# Substitutions in a nanobody designed against holo-ACP synthase

The target was an archaeal holo-ACP synthase.

Target sequence: MIKTGIDIVKISRIKEKINDQIFLSRTFNDKELKNSIDSLAGIFALKEAFFKATQIKIKKWNELVVKKQKNGKPYIVFDKNLIDFKIKSIDCSIAHDSEYAIANVVINEI

Starting nanobody, numbered sequentially: DVQLQESGGGLVQAGGSLRLSCAASGSVNNFLIMGWWRQAPGKEREFVARITSERVKYLADSVKGRFTISIDSAENTLALQMNRLKPEDTAVYYCFATSSSAYWGQGTQVTVSS

All structures and binding effects described here were computed rather than measured.

## CDR2 and its neighbouring loops

The substitution p.Thr52Val sharply decreased predicted affinity relative to the starting design. Binder Thr52, in CDR2, had rested against Asn19 in a target loop and hydrogen-bonded to it. Valine has a similar shape but no hydroxyl. Losing that bond may have mattered in this particular sequence, although the mutant could not be placed reliably on the target.

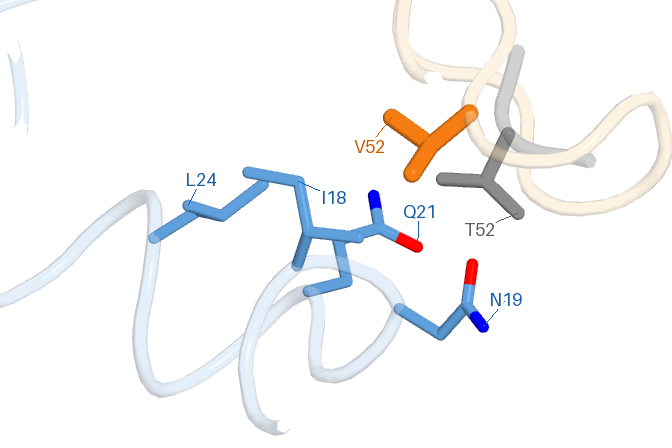
Close-up of p.Thr52Val near target Ile18, Asn19, Gln21 and Leu24, with the old side chain gray, the new one orange and target residues blue. Throughout, dashed lines are the polar contacts of just the one model drawn; the text goes by what most predictions agree on, which may be fewer bonds.

The mutant p.Thr52Ser/p.Ser99Leu also scored far below the starting design. Serine kept a hydroxyl at position 52, while leucine added bulk in CDR3, where binder Ser99 had formed a main-chain hydrogen bond with the backbone of target Ile37. No dependable binding geometry emerged, and either substitution could have been responsible.

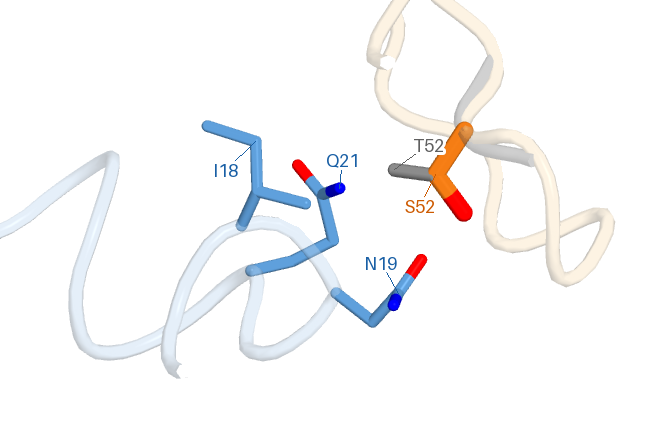
The p.Thr52Ser substitution, superimposed on the earlier design's pose, beside target Ile18, Asn19 and Gln21.

With p.Ile33Leu/p.Thr98Ala, the modelled interface improved, and this mutant became the running best. In CDR1, binder Ile33 had leaned on target Ile18, whereas the new leucine only grazed the target's own Leu33. In CDR3, Ala98 remained as peripheral as the threonine had been, near target Asn35 and Ser36. Binder Glu54 gained a backbone hydrogen bond to target Asn19, while binder Glu44 lost its salt bridge with target Lys31. The pair may therefore have acted by subtly reseating the nanobody.

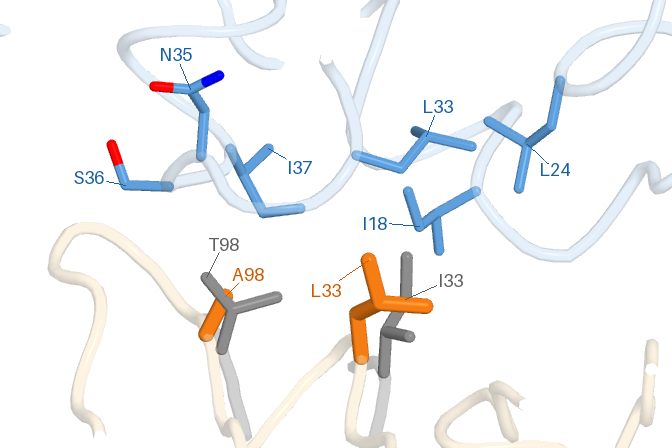
The p.Ile33Leu/p.Thr98Ala substitutions with target Ile18, Leu24, Leu33, Asn35, Ser36 and Ile37.

## The face of CDR2 opposite target Gln21

Predicted affinity fell steeply with p.Arg50Tyr, which left the binding mode uncertain. Binder Arg50 had linked two helical target residues, through a hydrogen bond to Gln21 and a salt bridge with Asp30. Tyrosine is uncharged and less flexible, so it probably could not serve both partners.

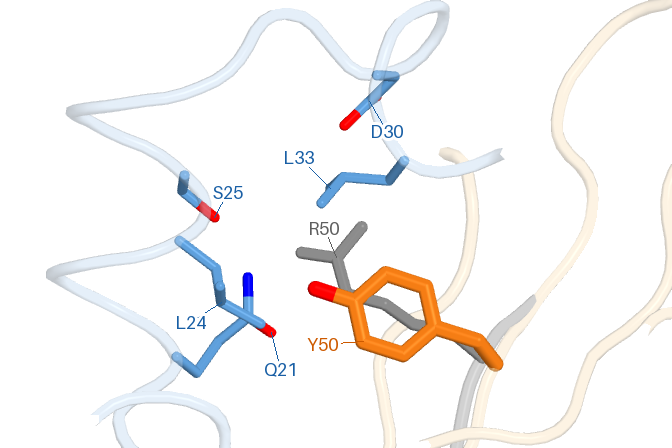
The p.Arg50Tyr substitution, overlaid on the earlier pose, among target Gln21, Leu24, Ser25, Asp30 and Leu33.

The p.Lys57Pro mutant scored above the running best and replaced it. Binder Lys57 had made no consistent contact, and proline merely brushed target Gln21, but the adjacent binder Val56 acquired a backbone hydrogen bond to that glutamine. Because proline restricts the main chain, it may have held its neighbour in a suitable orientation.

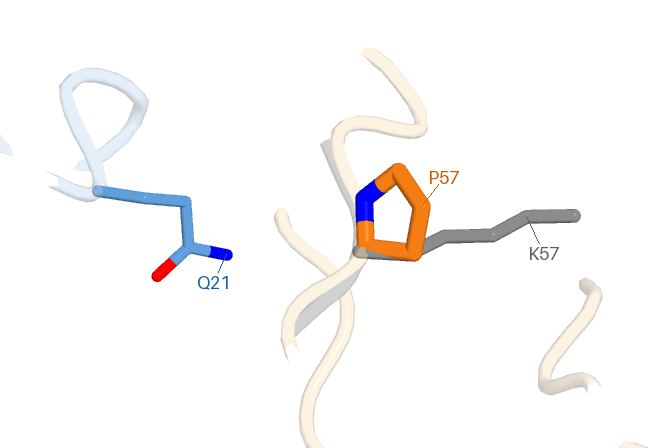
Close-up of p.Lys57Pro beside target Gln21.

Predicted affinity was essentially unchanged by p.Val56Asn, so valine was retained. Asparagine preserved the backbone bond to target Gln21 and added a hydrogen bond to the main chain of target Asn19, but gave up valine's packing against Gln21. The polar gain and the nonpolar loss may have cancelled.

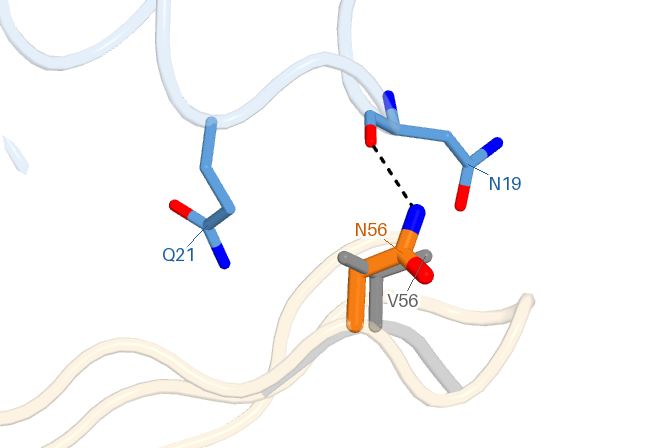
Close-up of p.Val56Asn with target Asn19 and Gln21.

## CDR3 and the second sites paired with it

The combination p.Pro57His/p.Phe96Asp was expected to hurt binding severely, and it yielded no credible complex. It removed the proline's constraint together with the CDR3 ring that had lain against target Lys34. Aspartate might seem a natural partner for lysine, but it offers little surface to the lysine's hydrocarbon stem. The two effects could not be separated.

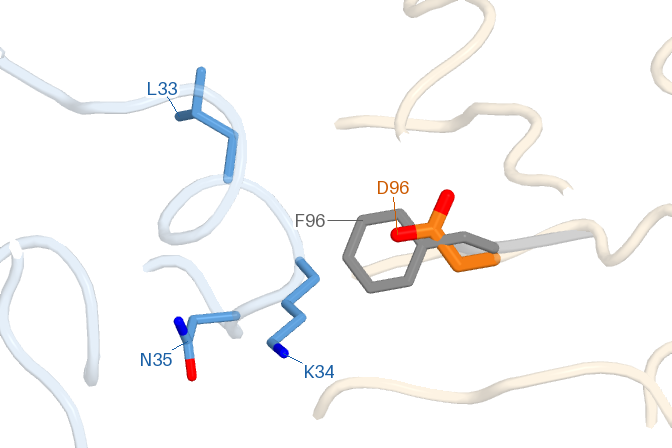
The p.Phe96Asp substitution, placed on the earlier pose, near target Leu33, Lys34 and Asn35.

For p.Leu33Phe/p.Ser99Asp, predicted affinity was lower than for the running best. Binder Leu33 had only skimmed target Leu24, Leu33 and Ile37, whereas phenylalanine pressed against target Ile18, Ile37 and Leu40. Binder Asp99 kept the main-chain bond to target Ile37. The added hydrophobic contact was thus insufficient, perhaps because the ring crowded the site or the new charge was poorly accommodated.

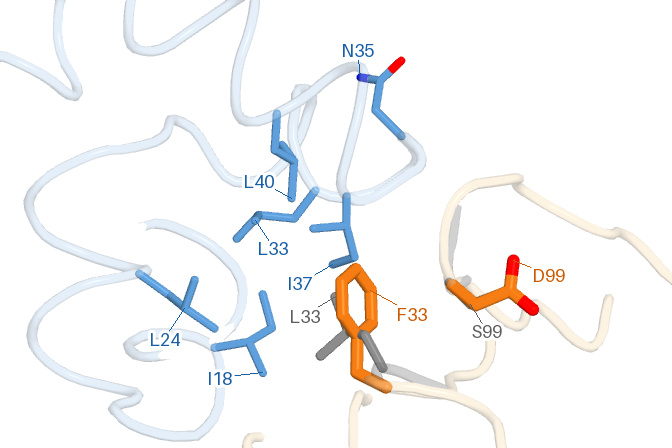
The p.Leu33Phe/p.Ser99Asp substitutions with target Ile18, Leu24, Leu33, Asn35, Ile37 and Leu40.

The mutant p.Ala98Ser/p.Ser101Gly scored level with the running best and was not carried forward. Before and after, binder residue 98 lay lightly against target Asn35, Ser36 and Ile37, and binder residue 101 against target Ser36. Exchanges among small residues appeared to matter little at such marginal contacts.

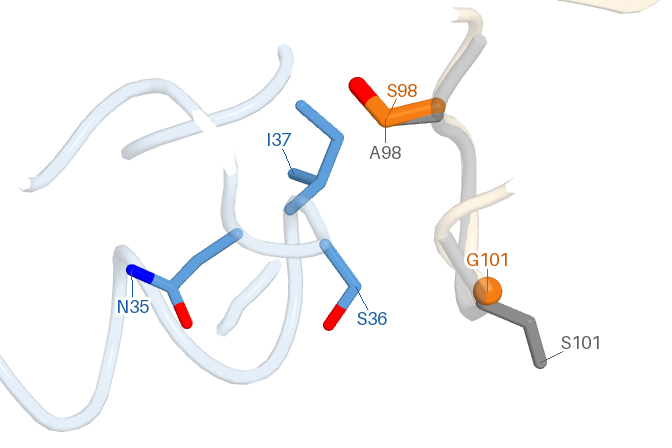
The p.Ala98Ser/p.Ser101Gly substitutions beside target Asn35, Ser36 and Ile37.

## Loop contacts around target Asn19 and Ile37

Predicted affinity increased with p.Ser53Ala, which joined the running best. Binder Ser53 had hydrogen-bonded to target Asn19 through both backbone and side chain, and alanine kept only the backbone bond. Elsewhere, binder Ser100 gained a backbone bond to target Ser36, and binder Leu32 lost its packing against target Ile18. The hydroxyl was apparently dispensable, possibly because its bond did not repay the cost of shedding water.

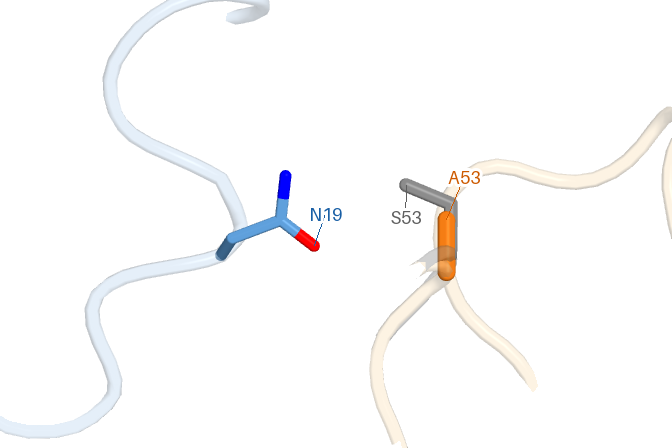
Close-up of p.Ser53Ala beside target Asn19.

The modelled interface deteriorated greatly with p.Leu32Lys/p.Thr52Ile, for which no trustworthy placement was found. Binder Leu32, in CDR1, had nestled against target Lys15 and Ile37, an unpromising setting for another positive charge. Isoleucine meanwhile replaced threonine's hydroxyl with extra bulk beside target Asn19. Either could have disturbed the fit.

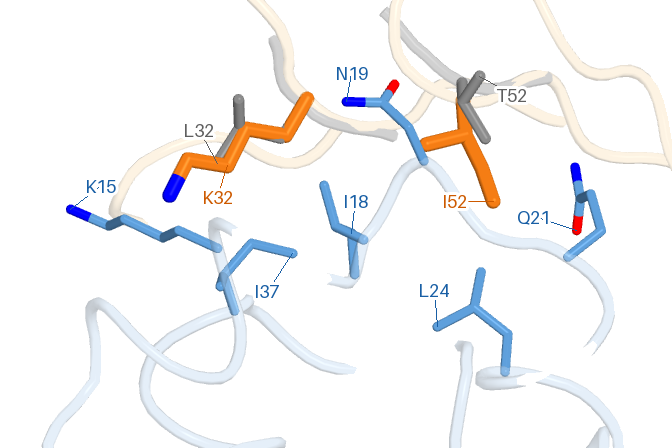
The p.Leu32Lys/p.Thr52Ile substitutions, superimposed on the earlier pose, with target Lys15, Ile18, Asn19, Gln21, Leu24 and Ile37.

The p.Ser100Tyr mutant scored below the running best. The tyrosine reached from CDR3 to target Ile11, but the backbone hydrogen bond that serine had made to target Ser36 disappeared. Accommodating the ring may have pulled the loop out of position.

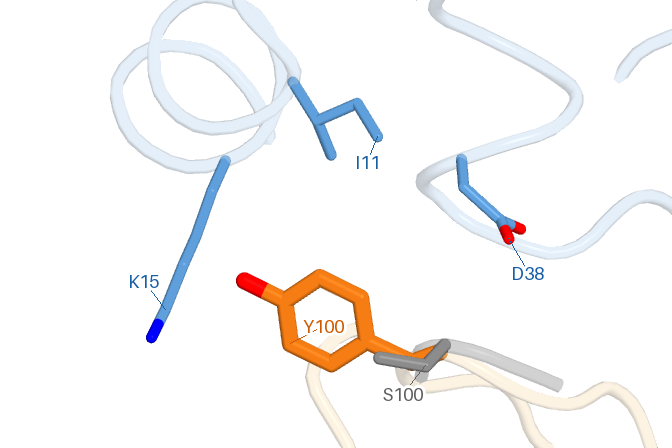
Close-up of p.Ser100Tyr with target Ile11, Lys15 and Asp38.

Predicted affinity was much lower for p.Tyr58Met/p.Ser99Thr. Methionine lay against target Gln21 just as the CDR2 tyrosine had, and binder Thr99 maintained the main-chain bond to target Ile37. These contacts did not explain so large a decline.

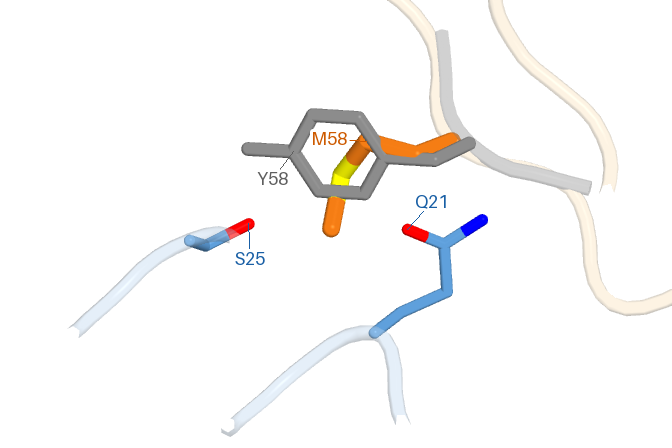
Close-up of p.Tyr58Met beside target Gln21 and Ser25.

The substitution p.Thr52Asp was expected to hurt binding badly and gave no well-defined complex. It put a carboxylate where threonine had both packed against and hydrogen-bonded to target Asn19. A negative charge may have been costly to bury there, particularly with binder Glu54 and target Asp20 nearby.

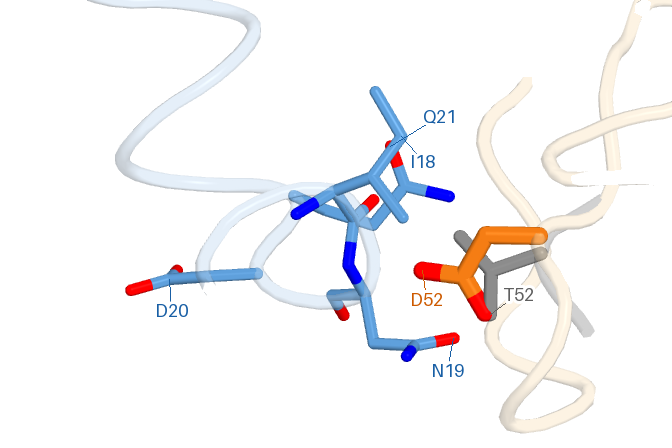
The p.Thr52Asp substitution, overlaid on the earlier pose, near target Ile18, Asn19, Asp20 and Gln21.

With p.Thr52Val/p.Glu54Ala, predicted affinity was higher, and the mutant became the running best. Binder Val52 still rested on target Asn19, without the hydrogen bond. Binder Ala54 preserved both the packing and the backbone bond that glutamate had made with Asn19, and binder Leu32 regained contact with target Ile18. Valine had been strongly disfavoured in the starting design, so its effect evidently depended on context. Removing the glutamate, the substitutions accumulated earlier, or both may have made it acceptable.

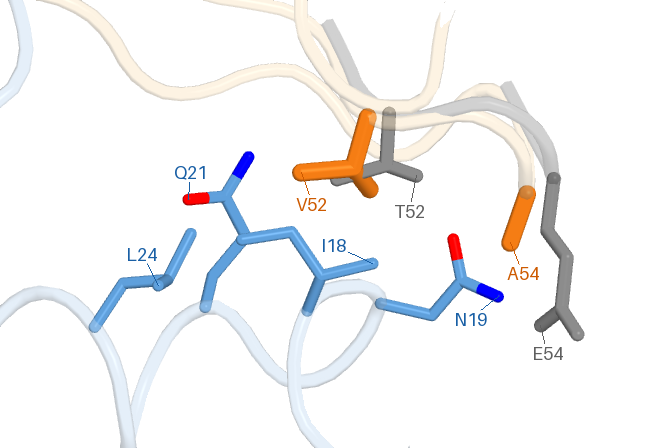
The p.Thr52Val/p.Glu54Ala substitutions with target Ile18, Asn19, Gln21 and Leu24.

The mutant p.Ala53Trp/p.Phe96Tyr scored far below the running best and could not be positioned with confidence. Tryptophan introduced a large ring where binder Ala53 had brought its backbone close to target Asn19. Tyrosine added a hydroxyl to the ring that had covered target Lys34 and Asn35. Crowding by tryptophan was plausible, but neither substitution was examined alone.

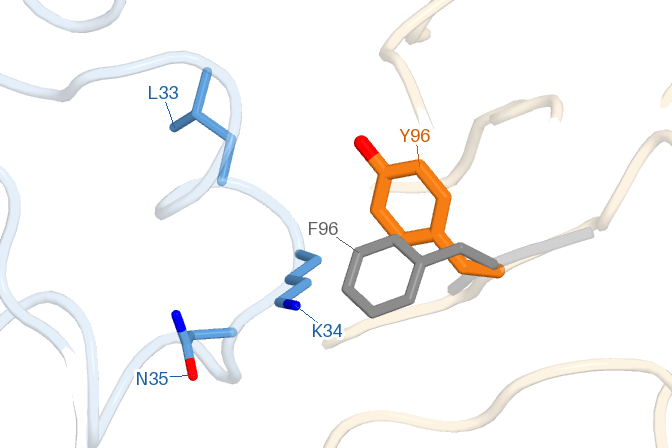
Close-up of p.Phe96Tyr near target Leu33, Lys34 and Asn35.

## The interface as a whole

The best design carried p.Ile33Leu/p.Thr52Val/p.Ser53Ala/p.Glu54Ala/p.Lys57Pro/p.Thr98Ala. Its predicted affinity was far higher than that of the starting nanobody, and its interface was modelled with confidence.

Best sequence: DVQLQESGGGLVQAGGSLRLSCAASGSVNNFLLMGWWRQAPGKEREFVARIVAARVPYLADSVKGRFTISIDSAENTLALQMNRLKPEDTAVYYCFAASSSAYWGQGTQVTVSS

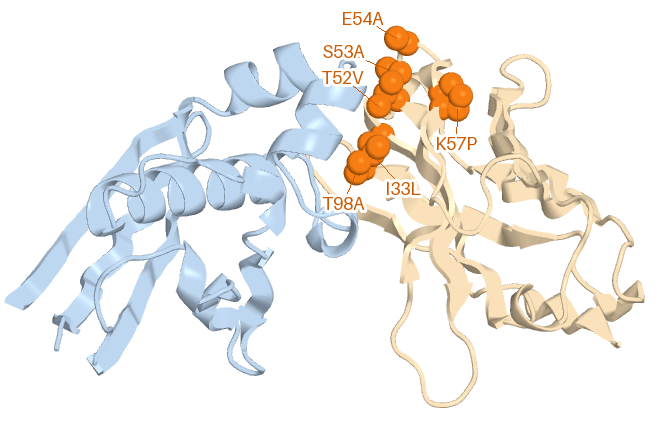
The whole final complex, with the target pale blue, the binder pale orange and side chains that differ from the start as orange spheres.

Around target Asn19, the predictions favoured a compact, uncharged stretch of CDR2, with Val52 packing against the asparagine and Ala53 and Ala54 bonding to it through their backbones. At target Gln21 they favoured a backbone bond from binder Val56, supported by Pro57, and packing by binder Tyr58, which also met target Ser25. Binder Arg50 supplied the long, positive side chain spanning target Gln21 and Asp30.

The rest of the modelled interface was largely nonpolar or main-chain contact. Binder Leu32 covered target Lys15, Ile18 and Ile37. The rings of binder Trp37, Phe96 and Trp104 surrounded target Lys34, and binder Phe47 lay against target Asp30. In CDR3, Ser99 bonded to the backbone of target Ile37, and Ala102 fitted against target Ser36.

The clearest substitutions to avoid, according to the predictions, were tyrosine at binder position 50, aspartate at 52 and tyrosine at 100. Changes at 32, 58, 96 and 99, and large rings at 33 or 53, were also disfavoured, though only ever within pairs. Overall, the predictions favoured keeping the arginine and the aromatic contacts, and using small side chains where the binder's backbone approached the target.